The target is CcdB, a bacterial toxin from Pseudomonadota that poisons DNA gyrase. The binder is a nanobody, and both chains are numbered sequentially, without an antibody numbering scheme.

Target sequence: MTQFDVRRTSEGALVIDCQSNLLRHLNTRLVVPLLPVDQFEVVARRLNPLFTIGETDYVMYTQFAATLTVNQLGEVVMNLDDDSLAIIGALDVLVTGV

Starting nanobody: QVQLQESGGGLVQPGGSLRLSCAASGDISSANAVGWYRQAPGHQRELVAVKKTDGEALYTESVKGRFTISRDNARKMVYLQMNSLKPEDTAVYYCNAMRLETIGGEWVLYEYWGQGTQVTVSS

Co-folded model of the target and the binder:
Amino acid sequence: MTQFDVRRTSEGALVIDCQSNLLRHLNTRLVVPLLPVDQFEVVARRLNPLFTIGETDYVMYTQFAATLTVNQLGEVVMNLDDDSLAIIGALDVLVTGV
Amino acid sequence: QVQLQESGGGLVQPGGSLRLSCAASGDISSANAVGWYRQAPGHQRELVAVKKTDGEALYTESVKGRFTISRDNARKMVYLQMNSLKPEDTAVYYCNAMRLETIGGEWVLYEYWGQGTQVTVSS
């Protein structure tokens, strides 16, 4: 488990695992849903960045950041560490307001 | 299915207060999150406040301590109390309700937006 892994939940839906690598021993993970871009009517500035995963563009739906247990997470699809500034920036909008 | 209608906007002097109301035409109790967003001319829409059903309210930094979001499911209302208003708070304010769920292993988003209400803080 590595920070910014894109994982499928046990139900198959995509999330970004945002949990710090310093906290990987916890039974819980902070995750954010990834939704196909065509489901969005309005993306909010910096809150909802886009990422390409495979052949599909996804939006990070930061408003729905949630905690899942490790048992609720399955396959690692890829890792978005190269996009860490955008991911952290989105979380900063939610957590710190900037 | 669900329609949102904002009210309570208007013209106010700097330092003043307004309370925005958002009436839903249907049951919003199933919404996982409610929120307020704003858009000034020439700018992209931005988050003001969001409240998930089982979470604390979260605010953009520029409004923290001045604005308060609240929700009354029985009355199908969402509110934004706006205190200590500043000229930079001038914008159209949009009420939003969202439900996110999994159907067949896919995320499904239900997203409801109001028409917006103008808030103008005079300089």

The site on CcdB includes strand residues Ala13, Leu14, Pro33 and Leu35, loop residues Glu11, Glu41, Ala44, Arg45, Tyr61, Gln63, Phe64 and Ala65, and the C-terminal stretch around Leu94 and Gly97. The nanobody meets it with its framework and its three variable loops, CDR1, CDR2 and CDR3.

Every structure and outcome here is a computed prediction, with no measured affinity behind it. Each mutant is compared with its parent, the best design up to that point, and all changes are in the binder.

## Mutant 1: position 108

Changing valine 108 to threonine in CDR3 is predicted to impair binding. Both side chains only graze the target's Gln39, so local contacts offer little explanation. The losses lie in the framework: Tyr37 leaves the target's Ala44, while binder Arg45 and Glu46 lose their backbone hydrogen bond and salt bridge, respectively, to the target's Arg45. The parent stays.

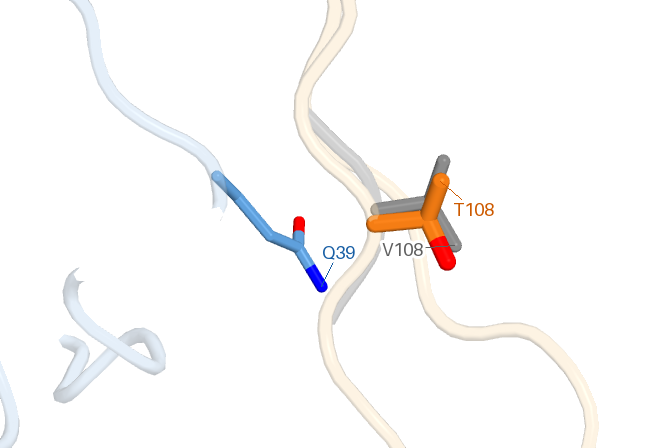
Valine 108 to threonine beside Gln39, with the old side chain gray, the new one orange and target residues blue. The close-ups each come from a single predicted structure, whose polar contacts are dashed; a bond that most other predictions lack is treated as absent in the text.

## Mutant 2: positions 105 and 109

Together, glycine 105 to arginine and leucine 109 to tyrosine are predicted to be severely damaging, and the mutant has no reliable pose. In the parent's CDR3, Gly105 makes a backbone hydrogen bond with the target's Ala13, and Leu109 rests on its Leu35 and Tyr61. Either larger side chain could crowd the interface, but their effects cannot be separated.

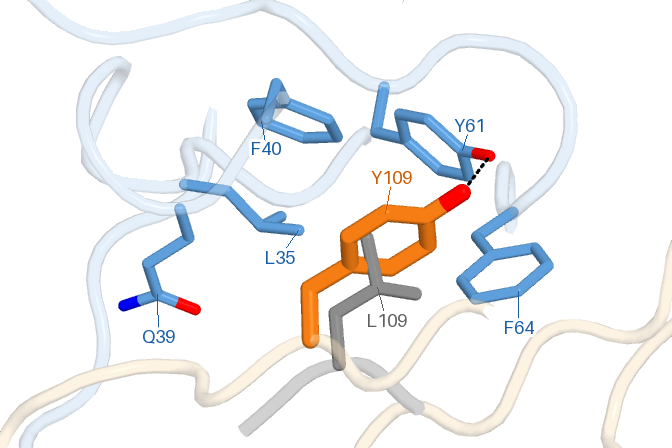
Leucine 109 to tyrosine, with target Leu35, Phe40, Tyr61 and Phe64.

## Mutant 3: position 107

Replacing tryptophan 107 with arginine is predicted to impair binding greatly. The parent's tryptophan, in CDR3, lies against the target's Ala13, Pro33 and Leu35 and hydrogen-bonds to the backbone of Leu14. No convincing complex emerges with arginine. It can donate hydrogen bonds, but its flexible, charged side chain probably cannot replace a broad ring on this nonpolar patch.

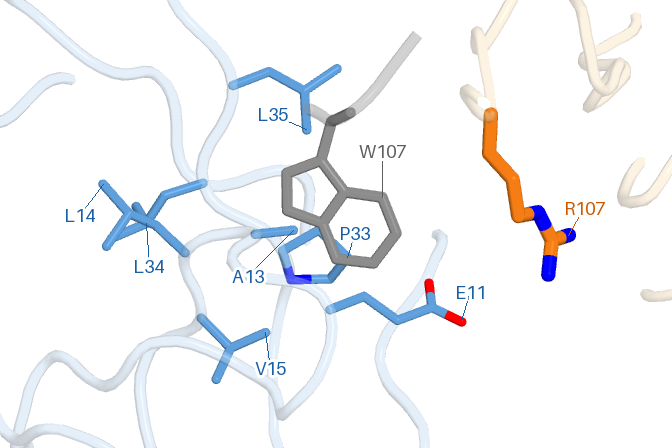
Tryptophan 107 to arginine, laid onto the parent's pose, near target Ala13, Leu14, Pro33 and Leu35.

## Mutant 4: position 100

Leucine 100 to phenylalanine, also in CDR3, is predicted to be very damaging. Leucine nestles among the target's Pro33, Leu35 and Phe64, whereas the mutant cannot be placed with confidence. Both residues are hydrophobic, which suggests that the larger, rigid ring is the wrong shape for this space.

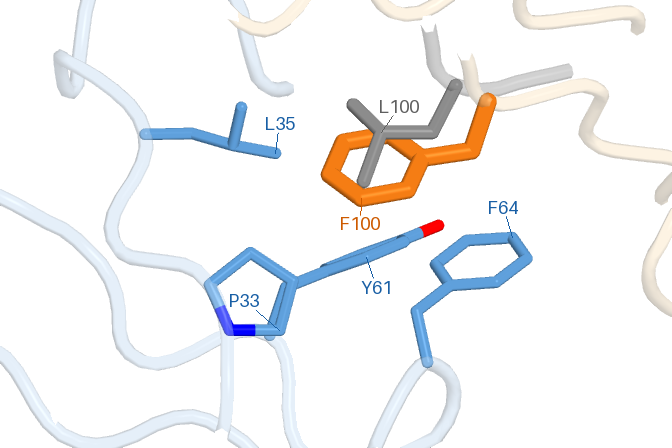
Leucine 100 to phenylalanine among target Pro33, Leu35, Tyr61 and Phe64.

## Mutant 5: position 109

With leucine 109 changed to tryptophan, binding is predicted to be sharply impaired. Leucine's packing against the target's Leu35 and Tyr61 gives way to an uncertain pose. This single change shows that position 109 is sensitive in its own right, perhaps because the surrounding side chains require leucine's particular shape.

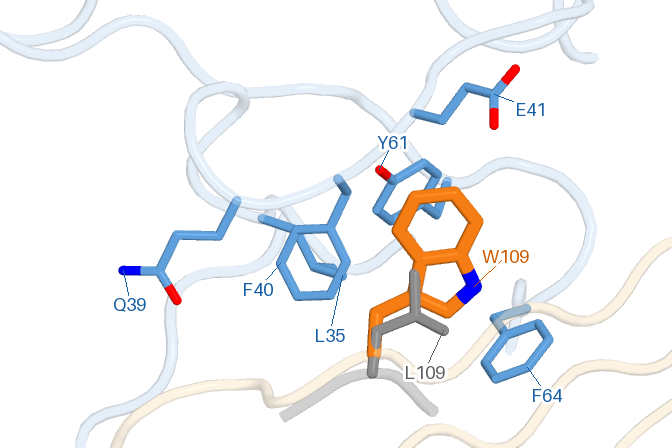
Leucine 109 to tryptophan, with target Leu35, Phe40, Tyr61 and Phe64.

## Mutant 6: position 33

Changing alanine 33 to valine in CDR1 is predicted to improve binding. Alanine touches the target's Phe64; valine keeps that contact and also reaches Gln63. Binder Leu109 now packs against Phe64 too. The added methyl groups plausibly fill spare room and tighten the fit around this ring. This mutant becomes the parent.

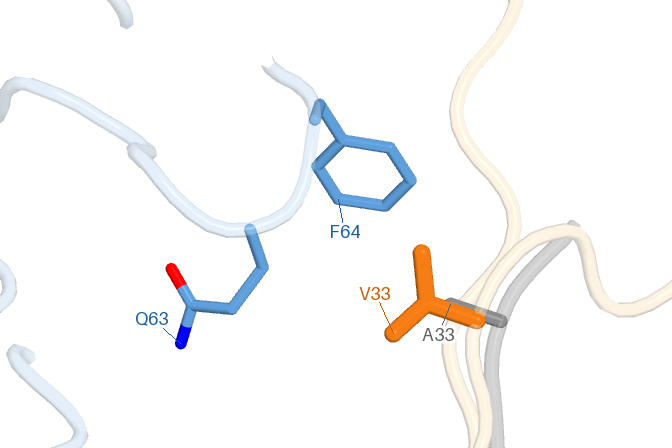
Alanine 33 to valine beside target Gln63 and Phe64.

## Mutant 7: positions 105 and 109

The pairing of glycine 105 to asparagine with leucine 109 to isoleucine is predicted to impair binding severely. In this parent, Gly105 just brushes the target's Glu11, Gly12 and Ala13, while Leu109 contacts Leu35, Phe40, Tyr61 and Phe64. The mutant yields no dependable pose. Losing glycine's flexibility could be responsible, as could isoleucine's branching closer to the backbone.

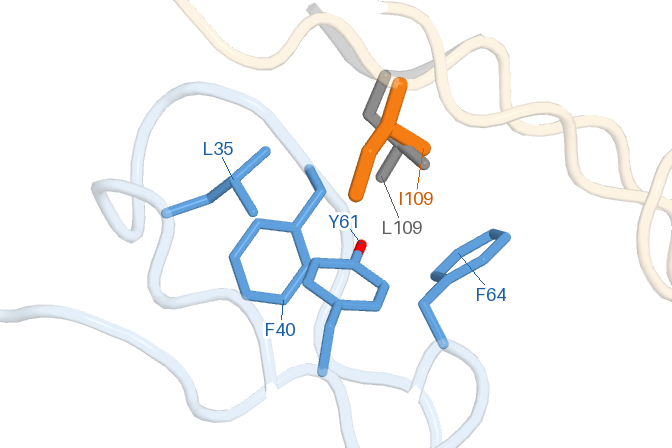
Leucine 109 to isoleucine among target Leu35, Phe40, Tyr61 and Phe64.

## Mutant 8: position 107

Tryptophan 107 to isoleucine is predicted to be highly damaging, leaving the binding arrangement unresolved. Isoleucine is nonpolar, but too small to match the ring's coverage of the target's Ala13, Pro33 and Leu35, and its side chain cannot hydrogen-bond to Leu14. Hydrophobicity alone appears insufficient here.

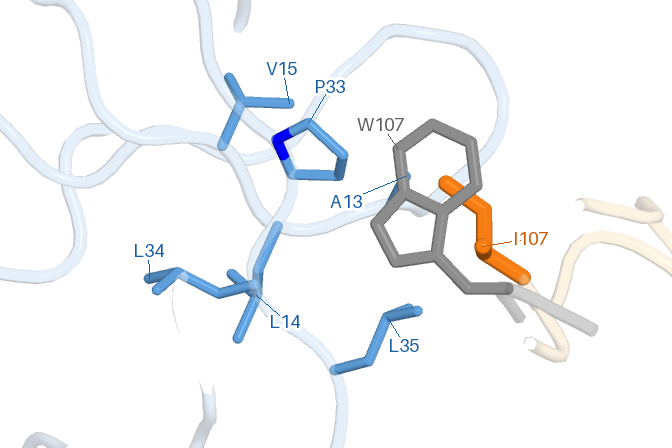
Tryptophan 107 to isoleucine near target Ala13, Leu14, Pro33 and Leu35.

## Mutant 9: positions 32 and 59

Asparagine 32 to threonine in CDR1, combined with tyrosine 59 to phenylalanine in CDR2, is predicted to be advantageous. Asn32 packs against the target's Phe64, which threonine only skims, and either ring at 59 makes marginal contact with the target's Gly97. These contacts do not explain the gain, and neither change can be credited separately. Both join Val33 in the new parent.

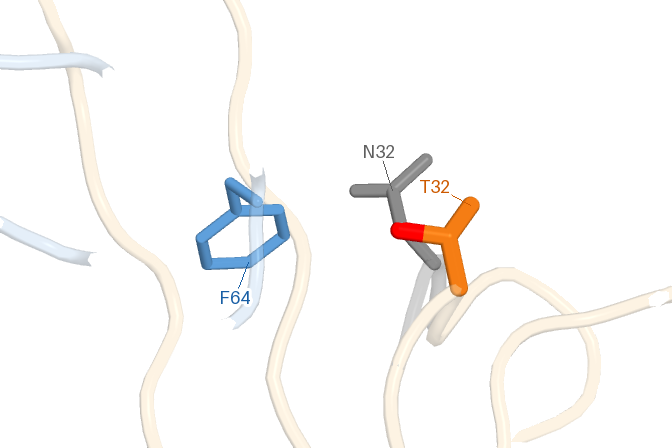
Asparagine 32 to threonine beside target Phe64.

## Mutant 10: positions 52 and 55

Two CDR2 changes, lysine 52 to proline and glycine 55 to tryptophan, are predicted to impair binding heavily. Lys52 hydrogen-bonds to the backbone of the target's Ala65, whereas proline rests against Gln63. Gly55 has no stable contact, but tryptophan takes over the Ala65 bond and packs against the target's Leu30, Ala65 and Leu94.

Binder Leu58 also gains contact with the target's Leu47, and binder Lys64 bonds to the backbone of its Gly97. However, framework Tyr37 loses the target's Ala44 and Gln63, and framework Gln44 loses the target's Arg45. The nanobody seems to shift, gaining new contacts at the expense of established ones.

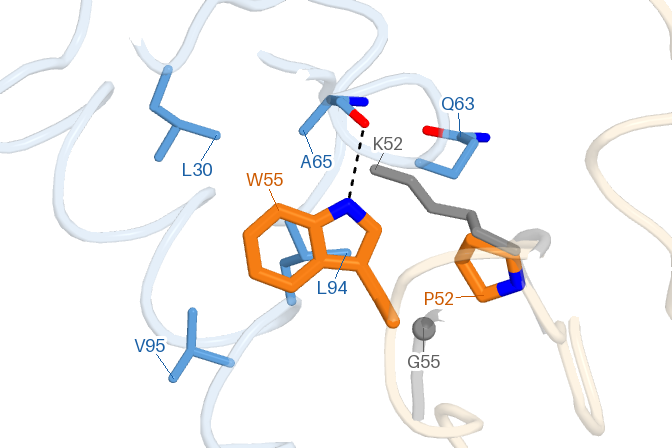
Glycine 55 to tryptophan and lysine 52 to proline, with the parent laid onto the new pose, near target Leu30, Gln63, Ala65 and Leu94.

## Mutant 11: position 98

Exchanging methionine 98 for glutamine in CDR3 is predicted to be strongly damaging. Methionine packs against the target's Tyr61, Gln63 and Phe64. Glutamine keeps Phe64 and hydrogen-bonds to Gln63, but gives up Tyr61, and the same framework contacts of Tyr37 and Gln44 disappear. A polar amide seems a poor substitute between aromatic rings, and it may compete with Tyr37 for the target's Gln63.

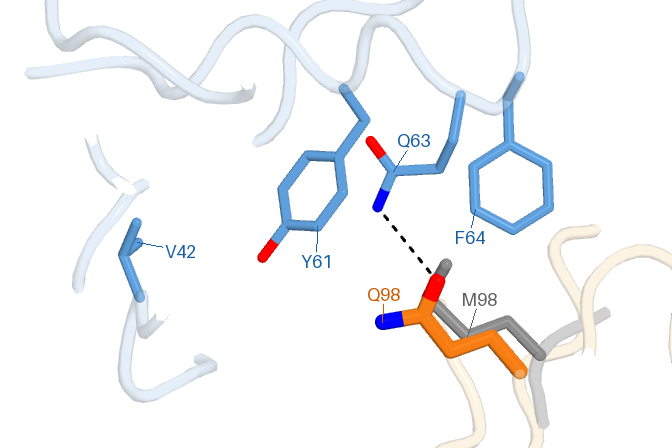
Methionine 98 to glutamine among target Tyr61, Gln63 and Phe64.

## Mutant 12: position 52

On its own, lysine 52 to proline is predicted to impair binding greatly. The bond to the target's Ala65 backbone goes, and proline makes no lasting contact in return. Binder Thr102 also loses its hydrogen bond to the target's Glu11. Proline has no hydrogen-bond donor and constrains the backbone, so both a missing bond and a distorted CDR2 may contribute.

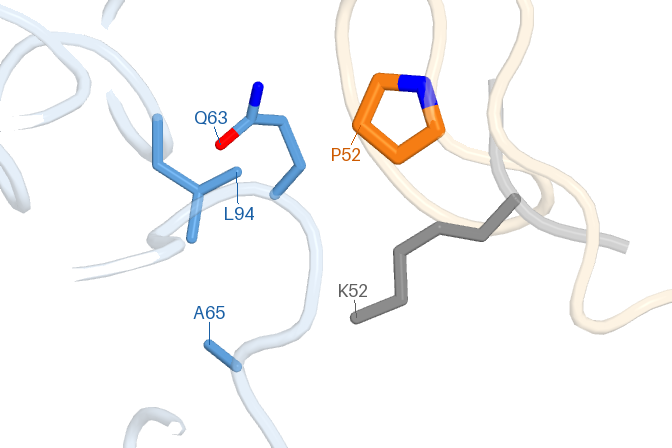
Lysine 52 to proline, with target Gln63, Ala65 and Leu94.

## Mutant 13: positions 55 and 98

Combining glycine 55 to tryptophan with methionine 98 to glutamine is predicted to be very damaging. Tryptophan reaches the target's Leu94, where glycine offered nothing. Glutamine again bonds to the target's Gln63 and keeps Phe64 while losing Tyr61, and binder Tyr37 and Gln44 lose the same contacts. The pattern resembles Gln98 alone, with no rescue from the added ring.

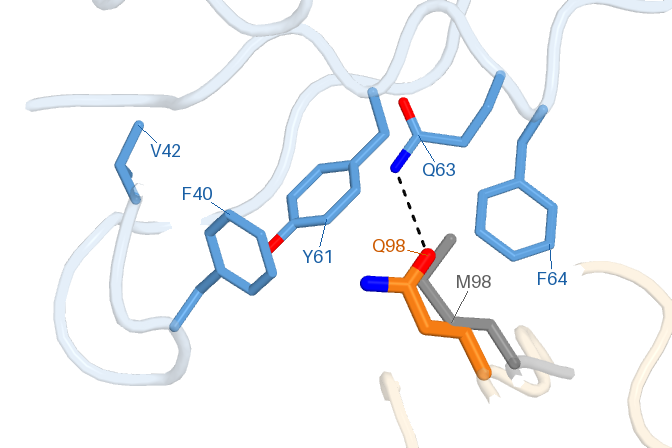
Methionine 98 to glutamine near target Val42, Tyr61, Gln63 and Phe64.

## Mutant 14: position 55

Glycine 55 to tryptophan by itself is predicted to impair binding substantially. Neither residue holds a steady contact with the target, so the interface does not account for the result. Glycine permits backbone angles that other residues disfavor, and CDR2 may depend on that freedom whether or not the tryptophan reaches CcdB.

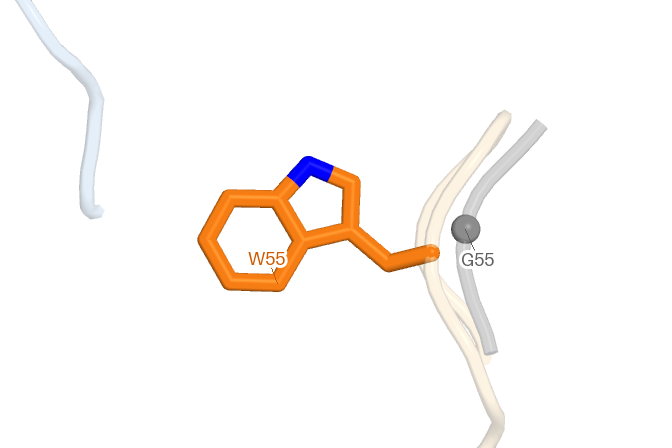
Glycine 55 to tryptophan, with no target residue close enough to be drawn.

## Mutant 15: position 107

Changing tryptophan 107 to tyrosine is predicted to be severely damaging, and no trustworthy pose is found. Tyrosine is aromatic and can donate a hydrogen bond, but its ring is smaller and its donor differently placed. Taken with arginine and isoleucine, this suggests that only tryptophan, of those tried, can cover the target's Ala13, Pro33 and Leu35 while bonding to Leu14.

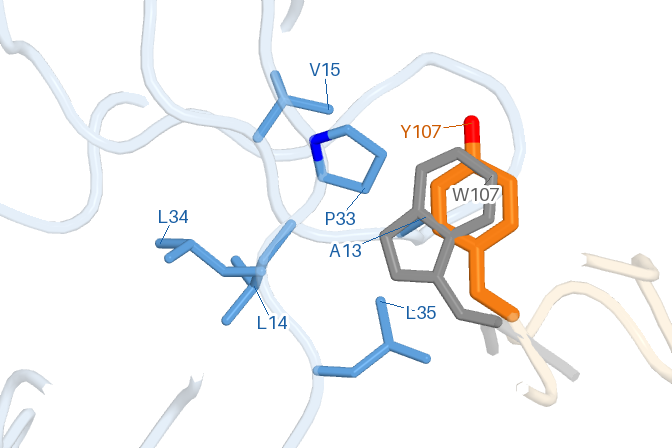
Tryptophan 107 to tyrosine near target Ala13, Leu14, Pro33 and Leu35.

## Mutant 16: positions 55 and 58

Glycine 55 to tryptophan plus leucine 58 to isoleucine, both in CDR2, is predicted to impair binding markedly. Position 55 again has no stable partner, and isoleucine preserves leucine's contact with the target's Leu94. Binder Lys52 gains a bond to the target's Gln63 backbone, while binder Leu47 parts from target Leu47. Trp55 alone is already costly, so little can be inferred about Ile58.

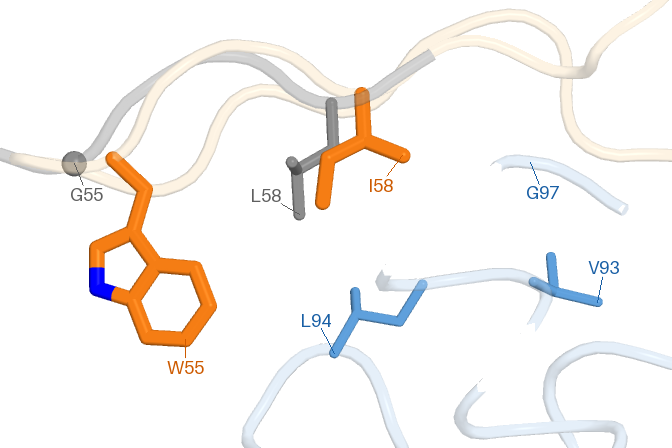
Leucine 58 to isoleucine and glycine 55 to tryptophan, with target Val93, Leu94 and Gly97.

## Mutant 17: positions 102 and 111

In CDR3, threonine 102 to valine and glutamate 111 to serine are predicted to be tolerated, leaving binding about the same. Valine gives up threonine's hydrogen bond to the target's Glu11, but still packs against it and adds Ala13. Serine loses glutamate's faint contacts with the target's Glu41 and Tyr61, and binder Met98 slips off Tyr61. Gains and losses may balance, and neither change is carried forward.

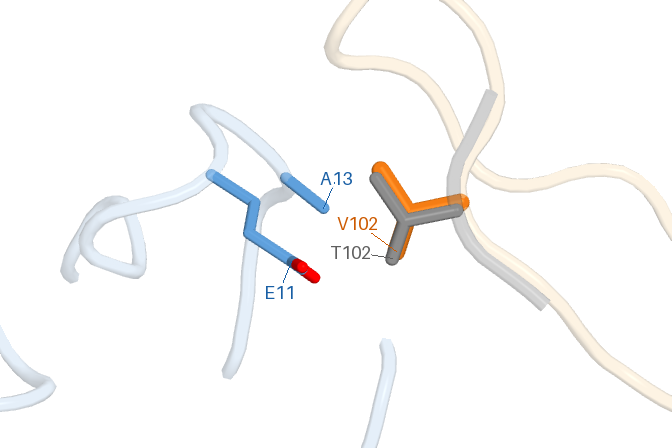
Threonine 102 to valine beside target Glu11 and Ala13.

## The resulting design

The best design is mutant 9, carrying asparagine 32 to threonine, alanine 33 to valine and tyrosine 59 to phenylalanine. It is predicted to bind far better than the starting nanobody, although confidence in its modelled interface is only moderate.

Final nanobody: QVQLQESGGGLVQPGGSLRLSCAASGDISSATVVGWYRQAPGHQRELVAVKKTDGEALFTESVKGRFTISRDNARKMVYLQMNSLKPEDTAVYYCNAMRLETIGGEWVLYEYWGQGTQVTVSS

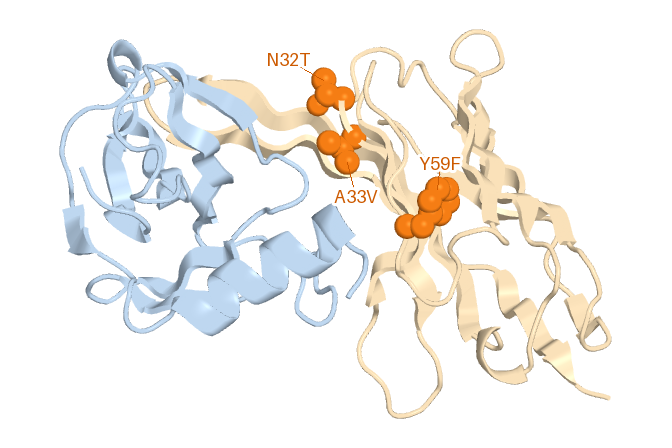
The whole final complex, with the target pale blue, the binder pale orange and the side chains that differ from the start as orange spheres.

## What CcdB wants from a binder

The predictions favor closely fitted nonpolar side chains over the target's Pro33, Leu35, Tyr61 and Phe64. Binder CDR3 supplies most of them: flexible methionine at 98, leucines at 100 and 109, and tryptophan at 107, which also bonds to the target's Leu14 backbone. In CDR1, valine is favored over alanine at 33, while Thr32 and Phe59 are supported only as a pair.

Around this core, the favored design keeps binder Lys52 bonded to the target's Ala65 backbone and Leu58 against its Leu94. Framework Tyr37 meets the target's Ala44 and Gln63, framework residues 44 to 46 engage its Arg45, and binder Thr60, Glu61 and Lys64 bond to the backbone near its C terminus.

The predictions argue against large rings at binder positions 100 and 109, the tested replacements for Trp107, a polar amide at 98, proline at 52 and threonine at 108. They favor keeping glycine at 55 and, less certainly, at 105, which is never changed alone. Positions 102 and 111 appear more forgiving. Throughout, added contacts are not enough when the existing packing or framework contacts are lost in exchange.